The starting design is an antibody Fv set against HPr, a phosphocarrier protein from Coriobacteriaceae. All structures and binding effects here are predicted by computation, and none is measured.

Target: MKSFAHTITDPVGLHARPAADLARFAASCASDVHVRKRGADKEVDAKSMLAIMSLGVRTHDAVEFSIEGETEADDAPALRAFCERTF

Starting design: VH: QVQLQQSGPGLVKPSQTLSLTCGISGDSITNTDFEWNWLRQSPSRGLEWLGRTYFDSGWSNDYAVSMKSRITINPDTSRNQFSLQLNSVTPEDTAVYYCARMPAPRRRKLTDPSSVWGRGTLVTVSS VL: QSVLTQPPSASGTPGQRVTISCSGSSSYFELFPVNWYQQVPGKPPKLLIYYNKFRASGVSDRFSGSKSGTSASLAISGLQSEDEADYYCEAYDFIINEIVFGGGTKLTVL

Numbering is sequential along each chain. The light chain covers a helical face of the target, including Arg24, Phe25, Phe82 and Arg85. The heavy chain's CDR-H3 reaches target Ala27, Ala30 and Asp32 and the loop bearing Glu70 and Thr71. Each step is compared with the working design, the best so far, and its replacements carry forward only if they improve on it.

## Step 1: CDR-H3

Q: Heavy-chain Arg106 grazes target Ala27 and Lys47, Arg108 salt-bridges target Asp32, and Leu110 packs against target Ala30, Glu70 and Thr71. With Arg106Asn + Arg108Ser + Leu110Asn, is predicted binding tightened or loosened?

A: Greatly loosened, with no reliable pose. Giving up a charge pair and nonpolar packing together may be the cause.

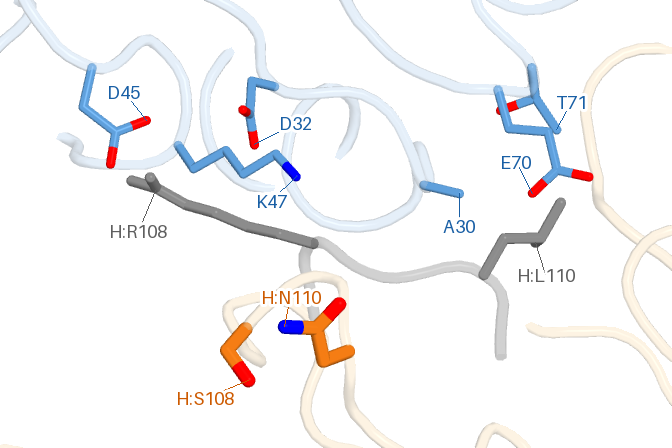
Heavy-chain Arg108Ser + Leu110Asn, overlaid on the earlier pose near target Ala30, Asp32 and Glu70, with old side chains gray, new ones orange and target residues blue. These views use one predicted model apiece and draw its polar contacts as dashes; the text counts only contacts that most of the models share.

## Step 2: CDR-H3 again

Q: Heavy-chain Pro105 rests on target Ala27, which Arg106 grazes. True or false: Pro105Leu + Arg106Gly is predicted to favor binding.

A: True, and both are kept. Leu105 only brushes target Ala27, but Gly106 hydrogen-bonds to it, backbone to backbone. A more flexible loop may settle closer.

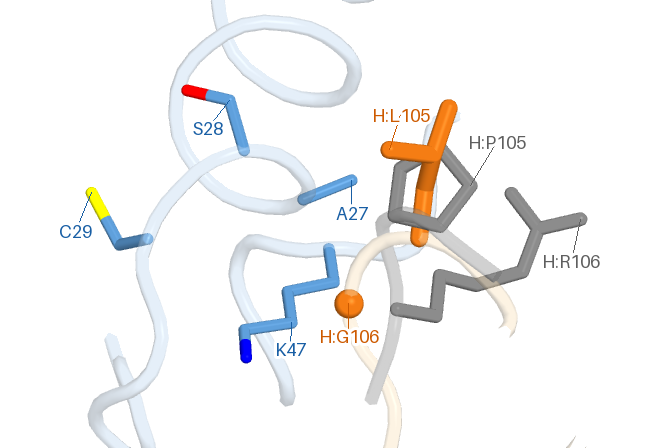
Heavy-chain Pro105Leu + Arg106Gly beside target Ala27 and Lys47.

## Step 3: Three loops

Q: Heavy-chain Leu105 brushes target Ala27. Light-chain Ser27 makes a backbone hydrogen bond with target Arg85, and Phe54 lies against target Thr71. Would heavy-chain Leu105Trp + light-chain Ser27Asp + Phe54Gln be an upgrade?

A: No, a large predicted downgrade, without a dependable pose. Tryptophan may crowd the helix, or glutamine may cover the threonine poorly.

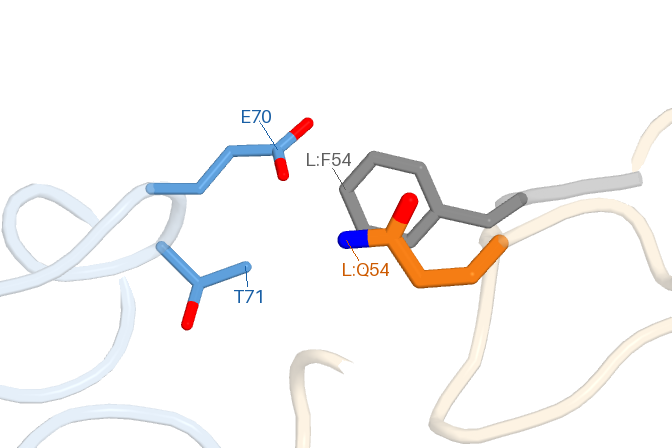
Light-chain Phe54Gln, overlaid on the earlier pose near target Glu70 and Thr71.

## Step 4: CDR-L2 and CDR-L3

Q: Light-chain Lys53 salt-bridges target Asp74, Tyr92 meets target Ser28, and Phe94 packs against target Arg24, Phe25 and Phe82. True or false: Lys53Ser + Tyr92Val + Phe94Leu weakens predicted binding.

A: True, severely, and no pose is trustworthy. Removing a charge pair and two aromatic rings probably strips away too much contact.

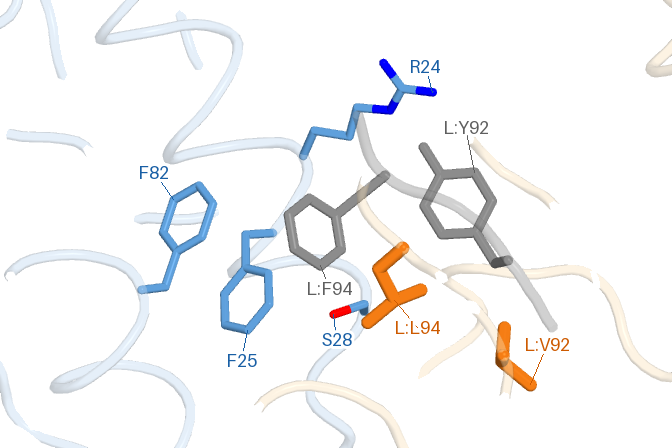
Light-chain Tyr92Val + Phe94Leu near target Arg24, Phe25, Ser28 and Phe82.

## Step 5: CDR-H2 and CDR-L1

Q: Neither heavy-chain Ser57 nor light-chain Phe32 steadily touches the target. Does Ser57Gly + Phe32Met tighten or loosen the modelled complex?

A: It tightens it, and both carry forward. Neither new residue makes steady contact, although heavy-chain Leu105 now packs against target Ala27. The contacts leave the gain largely unexplained.

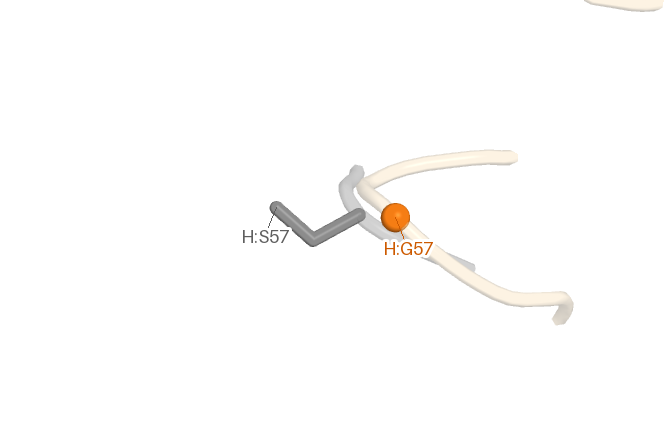
Heavy-chain Ser57Gly, with no target residue close enough to draw.

## Step 6: CDR-H3 and CDR-L2

Q: Heavy-chain Leu105 and Gly106 engage target Ala27, and light-chain Phe54 covers target Thr71. With heavy-chain Leu105Pro + Gly106Arg + light-chain Phe54Lys, is predicted binding tightened or loosened?

A: Sharply loosened. Arg106 keeps the backbone bond and Lys54 salt-bridges target Glu70, but Pro105 only skims the helix and position 54 leaves target Thr71. The new charge pair apparently cannot make up for undoing step 2 and removing the ring.

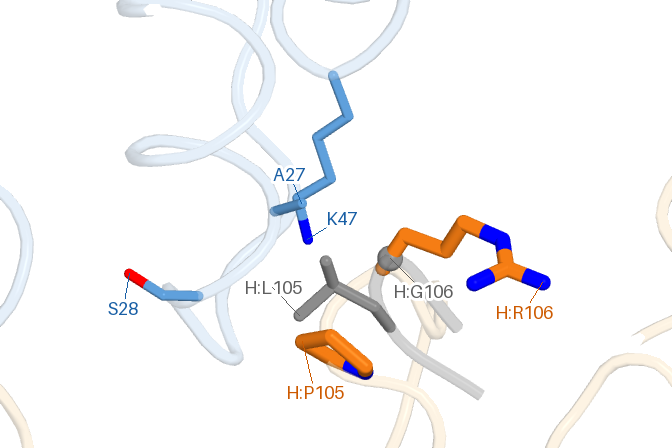
Heavy-chain Leu105Pro + Gly106Arg beside target Ala27, Ser28 and Lys47.

## Step 7: Around target Ala30

Q: Light-chain Tyr51 packs against target Cys29, Ala30, Thr71 and Asp75, hydrogen-bonding to Asp75 and the Ala30 backbone. Light-chain Phe54 touches target Thr71, and heavy-chain Leu105 target Ala27. True or false: heavy-chain Leu105Val + light-chain Tyr51Gln + Phe54Leu should favor binding.

A: False; it is predicted to disfavor binding heavily. Val105 and Leu54 still pack. Gln51 bonds to the target backbone at Ser28 and Ala30 but loses Cys29, Thr71 and Asp75, making it the likeliest culprit.

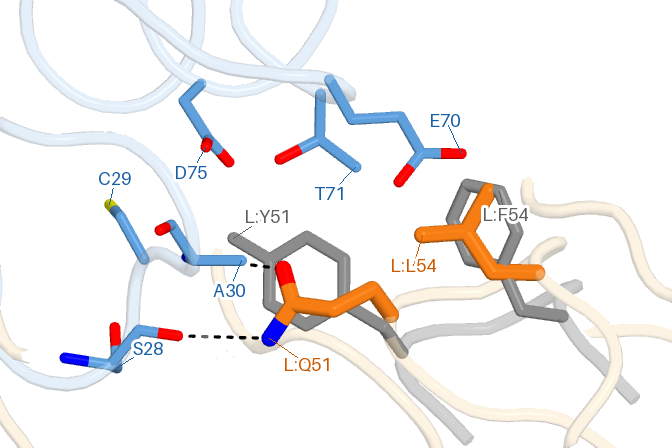
Light-chain Tyr51Gln + Phe54Leu near target Ala30, Thr71 and Asp75.

## Step 8: The helical face

Q: Light-chain Leu31 nestles among target Phe25, Ala78, Ala81 and Phe82. Light-chain Tyr92 meets target Ser28, and heavy-chain Leu105 target Ala27. Would heavy-chain Leu105Tyr + light-chain Leu31Pro + Tyr92Ser be an upgrade?

A: No, a steep predicted downgrade. Pro31 reaches only target Phe25 and Ala78, Ser92 loses steady contact, and Tyr105 makes glancing contact. The smaller light-chain residues probably leave the surface underfilled.

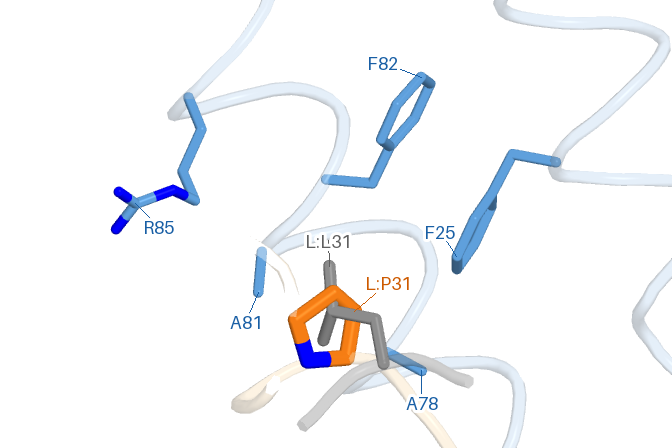
Light-chain Leu31Pro near target Phe25, Ala78, Ala81 and Phe82.

## Step 9: CDR-L1 and CDR-L2

Q: Light-chain Tyr28 lies against target Phe82 and Arg85 and hydrogen-bonds to Thr86. Light-chain Leu31 fills the neighboring nonpolar patch, and Phe54 covers target Thr71. True or false: Tyr28Ile + Leu31Thr + Phe54Leu weakens predicted binding.

A: True, by a wide margin, with no convincing pose. Threonine, short and polar, probably suits that patch poorly, and isoleucine lacks a ring's broad face.

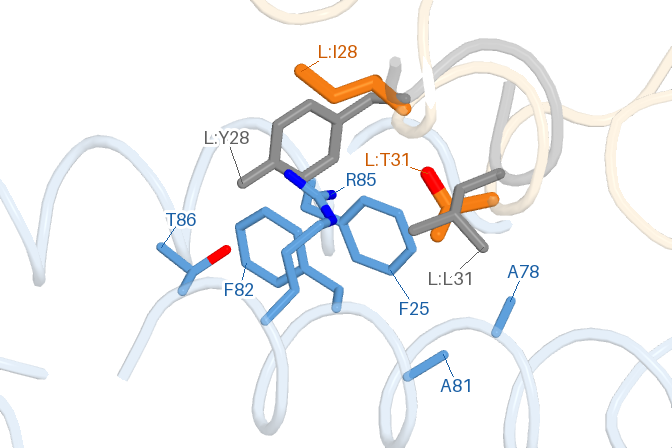
Light-chain Tyr28Ile + Leu31Thr near target Phe25, Phe82 and Arg85.

## Step 10: CDR-L1

Q: Light-chain Ser27 bonds to target Arg85, while Tyr28 and Leu31 share target Phe82. Does Ser27Gly + Tyr28Val + Leu31Ala tighten or loosen the modelled complex?

A: It loosens it greatly. Gly27 loses the bond, neither Val28 nor Ala31 reaches target Phe82, and light-chain Glu30 loses its salt bridge to target Arg85. The trimmed loop seems too small to hold these helices.

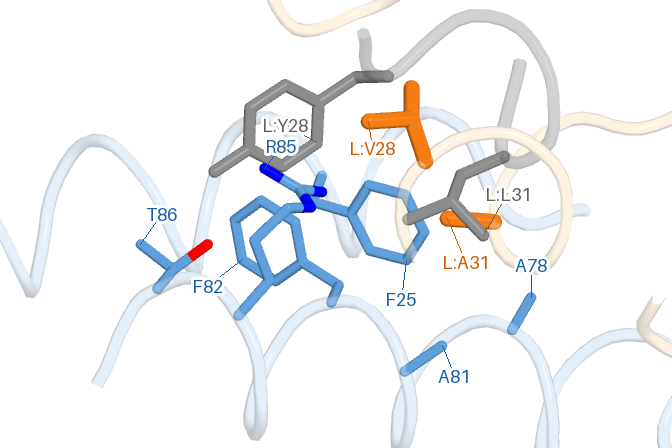
Light-chain Tyr28Val + Leu31Ala near target Phe25, Phe82 and Arg85.

## Step 11: Across both chains

Q: Heavy-chain Gly106 bonds to target Ala27. Light-chain Tyr51 links target Ala30 and Asp75, and Asn97 touches target Arg24. With heavy-chain Gly106Ser + light-chain Tyr51Lys + Asn97Phe, is predicted binding tightened or loosened?

A: Much loosened, and the pose is uncertain. Lysine could in principle pair with aspartate, but probably cannot reproduce tyrosine's fit.

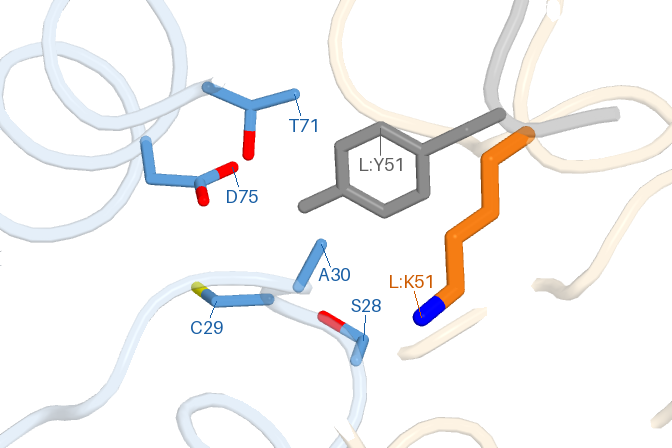
Light-chain Tyr51Lys near target Ala30, Thr71 and Asp75.

## Step 12: Hydrogen-bonding positions

Q: Heavy-chain Gly106 hydrogen-bonds to target Ala27, and light-chain Tyr51 to target Ala30 and Asp75. True or false: Gly106Ile + Tyr51Phe should favor binding.

A: False; the predicted loss is large. Ile106 packs against target Ala27 and Lys47, and Phe51 against target Cys29, Ala30 and Thr71, but those hydrogen bonds vanish. Their loss apparently outweighs a new salt bridge from heavy-chain Arg108 to target Asp45.

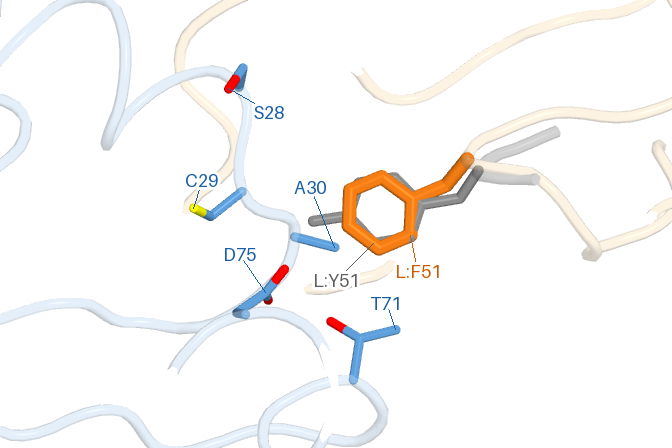
Light-chain Tyr51Phe near target Cys29, Ala30 and Asp75.

## Step 13: Around target Phe82

Q: Light-chain Tyr28 spans target Phe82, Arg85 and Thr86, and Leu31 sits in the adjoining patch. Would Tyr28Val + Leu31Ile be an upgrade?

A: No, a major predicted downgrade. Val28 merely grazes target Arg85, while Ile31 keeps leucine's partners except target Ala81. The missing ring is the likelier cause, though isoleucine's branching may contribute.

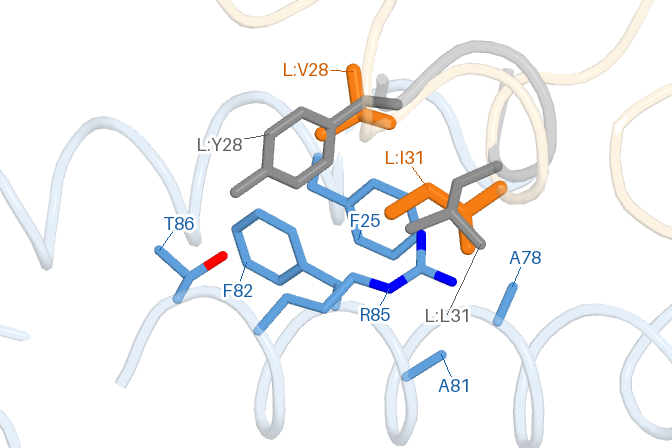
Light-chain Tyr28Val + Leu31Ile near target Ala81, Phe82 and Arg85.

## Step 14: CDR-L1 and CDR-L3

Q: Light-chain Tyr28 covers target Phe82 and Arg85, and Asn97 touches target Arg24. True or false: Tyr28Ser + Asn97Asp weakens predicted binding.

A: True, though less drastically than in step 13. Ser28 has no steady contact, and Asp97 brushes target Arg24 without forming a salt bridge. Lost aromatic packing is again a plausible reason.

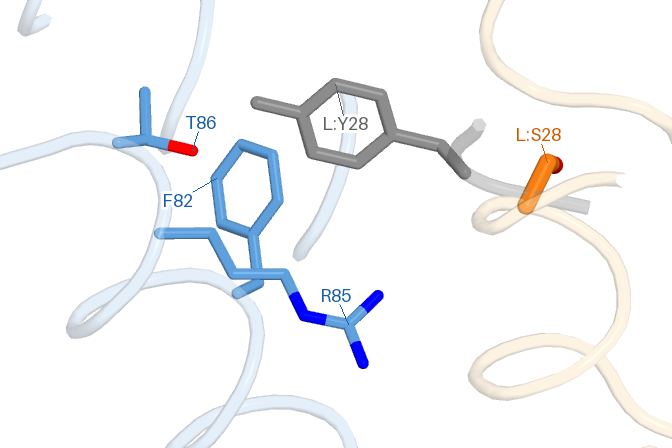
Light-chain Tyr28Ser near target Phe82, Arg85 and Thr86.

## Step 15: Separate patches

Q: Heavy-chain Leu110 rests on target Ala30 and Glu70. Light-chain Leu31 lies by target Phe25 and Phe82, and Asn97 by target Arg24. Does heavy-chain Leu110Tyr + light-chain Leu31Val + Asn97Arg tighten or loosen the modelled complex?

A: It loosens it severely, leaving no reliable pose. Valine may underfill the patch, and Arg97 may repel target Arg24.

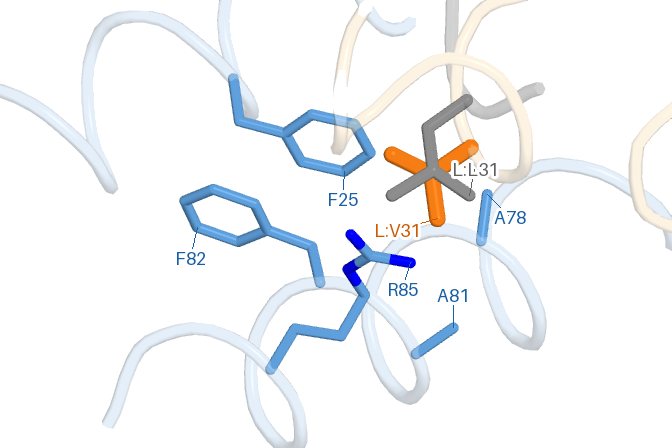
Light-chain Leu31Val near target Phe25, Ala78 and Phe82.

## Step 16: CDR-H3 and CDR-L1

Q: Heavy-chain Leu110 touches target Ala30 and Glu70. Light-chain Ser27 bonds to target Arg85, and Tyr28 to target Thr86. With heavy-chain Leu110Phe + light-chain Ser27Asp + Tyr28Phe, is predicted binding tightened or loosened?

A: Tightened, and all three are adopted. Phe110 also reaches target Thr71. Asp27 keeps the backbone bond, and its charge may suit target Arg85. Phe28 still covers target Phe82 and Arg85 without bonding to Thr86, suggesting that the ring matters more than the hydroxyl.

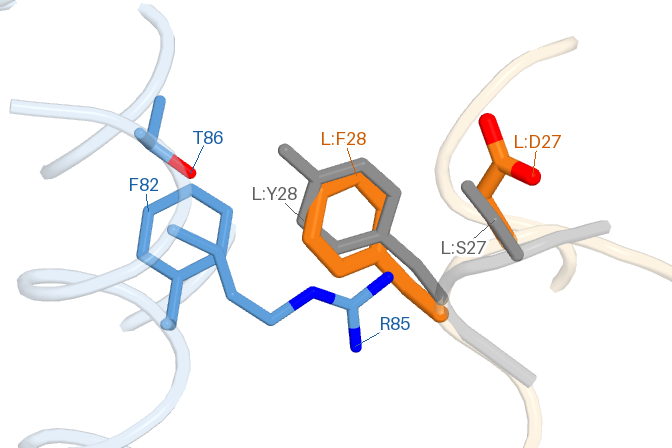
Light-chain Ser27Asp + Tyr28Phe beside target Phe82, Arg85 and Thr86.

## Step 17: Near target Ala30 and Ser28

Q: Heavy-chain Arg108 now only grazes target Ala30, and Phe110 packs against target Ala30, Glu70 and Thr71. Light-chain Pro33 skims target Ser28. True or false: heavy-chain Arg108Lys + Phe110Leu + light-chain Pro33Lys should favor binding.

A: True in the model, and all are kept. Lys108 salt-bridges target Asp32 and Asp45 and pairs with the Asp32 backbone. Leu110 retains the packing and adds a backbone bond to target Ala30, while Lys33 makes only light contact. Better seating of CDR-H3 probably explains the gain.

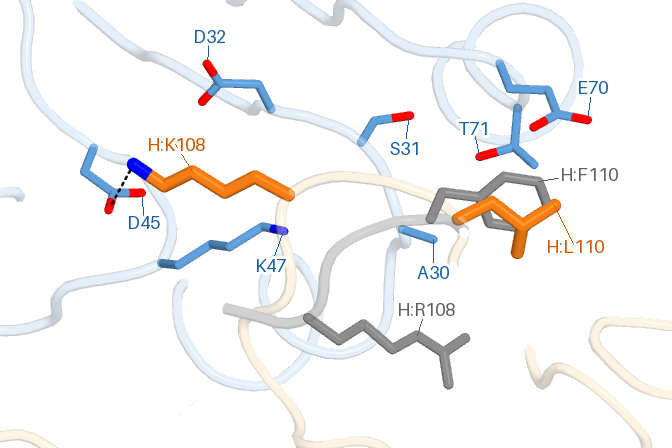
Heavy-chain Arg108Lys + Phe110Leu beside target Ala30, Asp32, Asp45 and Thr71.

## What the target wants

Step 17 gives the best design, predicted to bind far better than the start, with a confidently modelled interface.

Final design: VH: QVQLQQSGPGLVKPSQTLSLTCGISGDSITNTDFEWNWLRQSPSRGLEWLGRTYFDGGWSNDYAVSMKSRITINPDTSRNQFSLQLNSVTPEDTAVYYCARMPALGRKKLTDPSSVWGRGTLVTVSS VL: QSVLTQPPSASGTPGQRVTISCSGSSDFFELMKVNWYQQVPGKPPKLLIYYNKFRASGVSDRFSGSKSGTSASLAISGLQSEDEADYYCEAYDFIINEIVFGGGTKLTVL

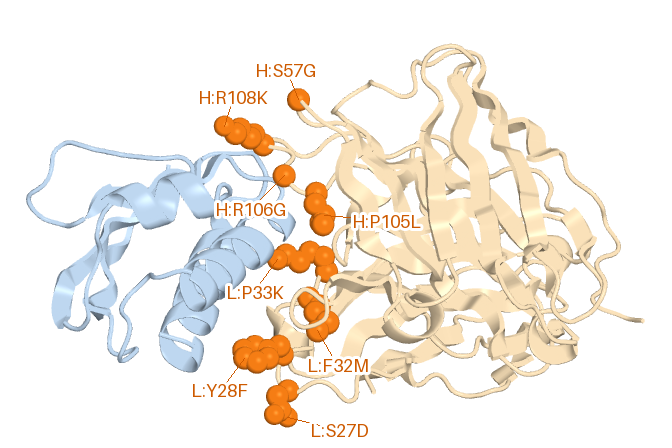
The final complex, with the target pale blue, the binder pale orange and side chains that differ from the start as orange spheres.

Since replacements always came in groups, individual preferences are inferences. On the light chain, the predictions favor an aromatic ring at 28, leucine at 31 and phenylalanine at 94 over the target's Phe25 and Phe82 patch. They favor tyrosine at 51, whose ring packs while its hydroxyl can bond at target Ala30 and Asp75. Light-chain Phe54 and Tyr92 add packing, and Glu30 and Lys53 pair with target Arg85 and Asp74.

On the heavy chain, they favor glycine at 106 against target Ala27, lysine at 108 facing target Asp32 and Asp45, and leucine or phenylalanine at 110 over target Ala30, Glu70 and Thr71.

They argue against shrinking the light-chain residues that cover the helices, removing the ring or hydroxyl of light-chain Tyr51, and trading established packing for polar or charged side chains.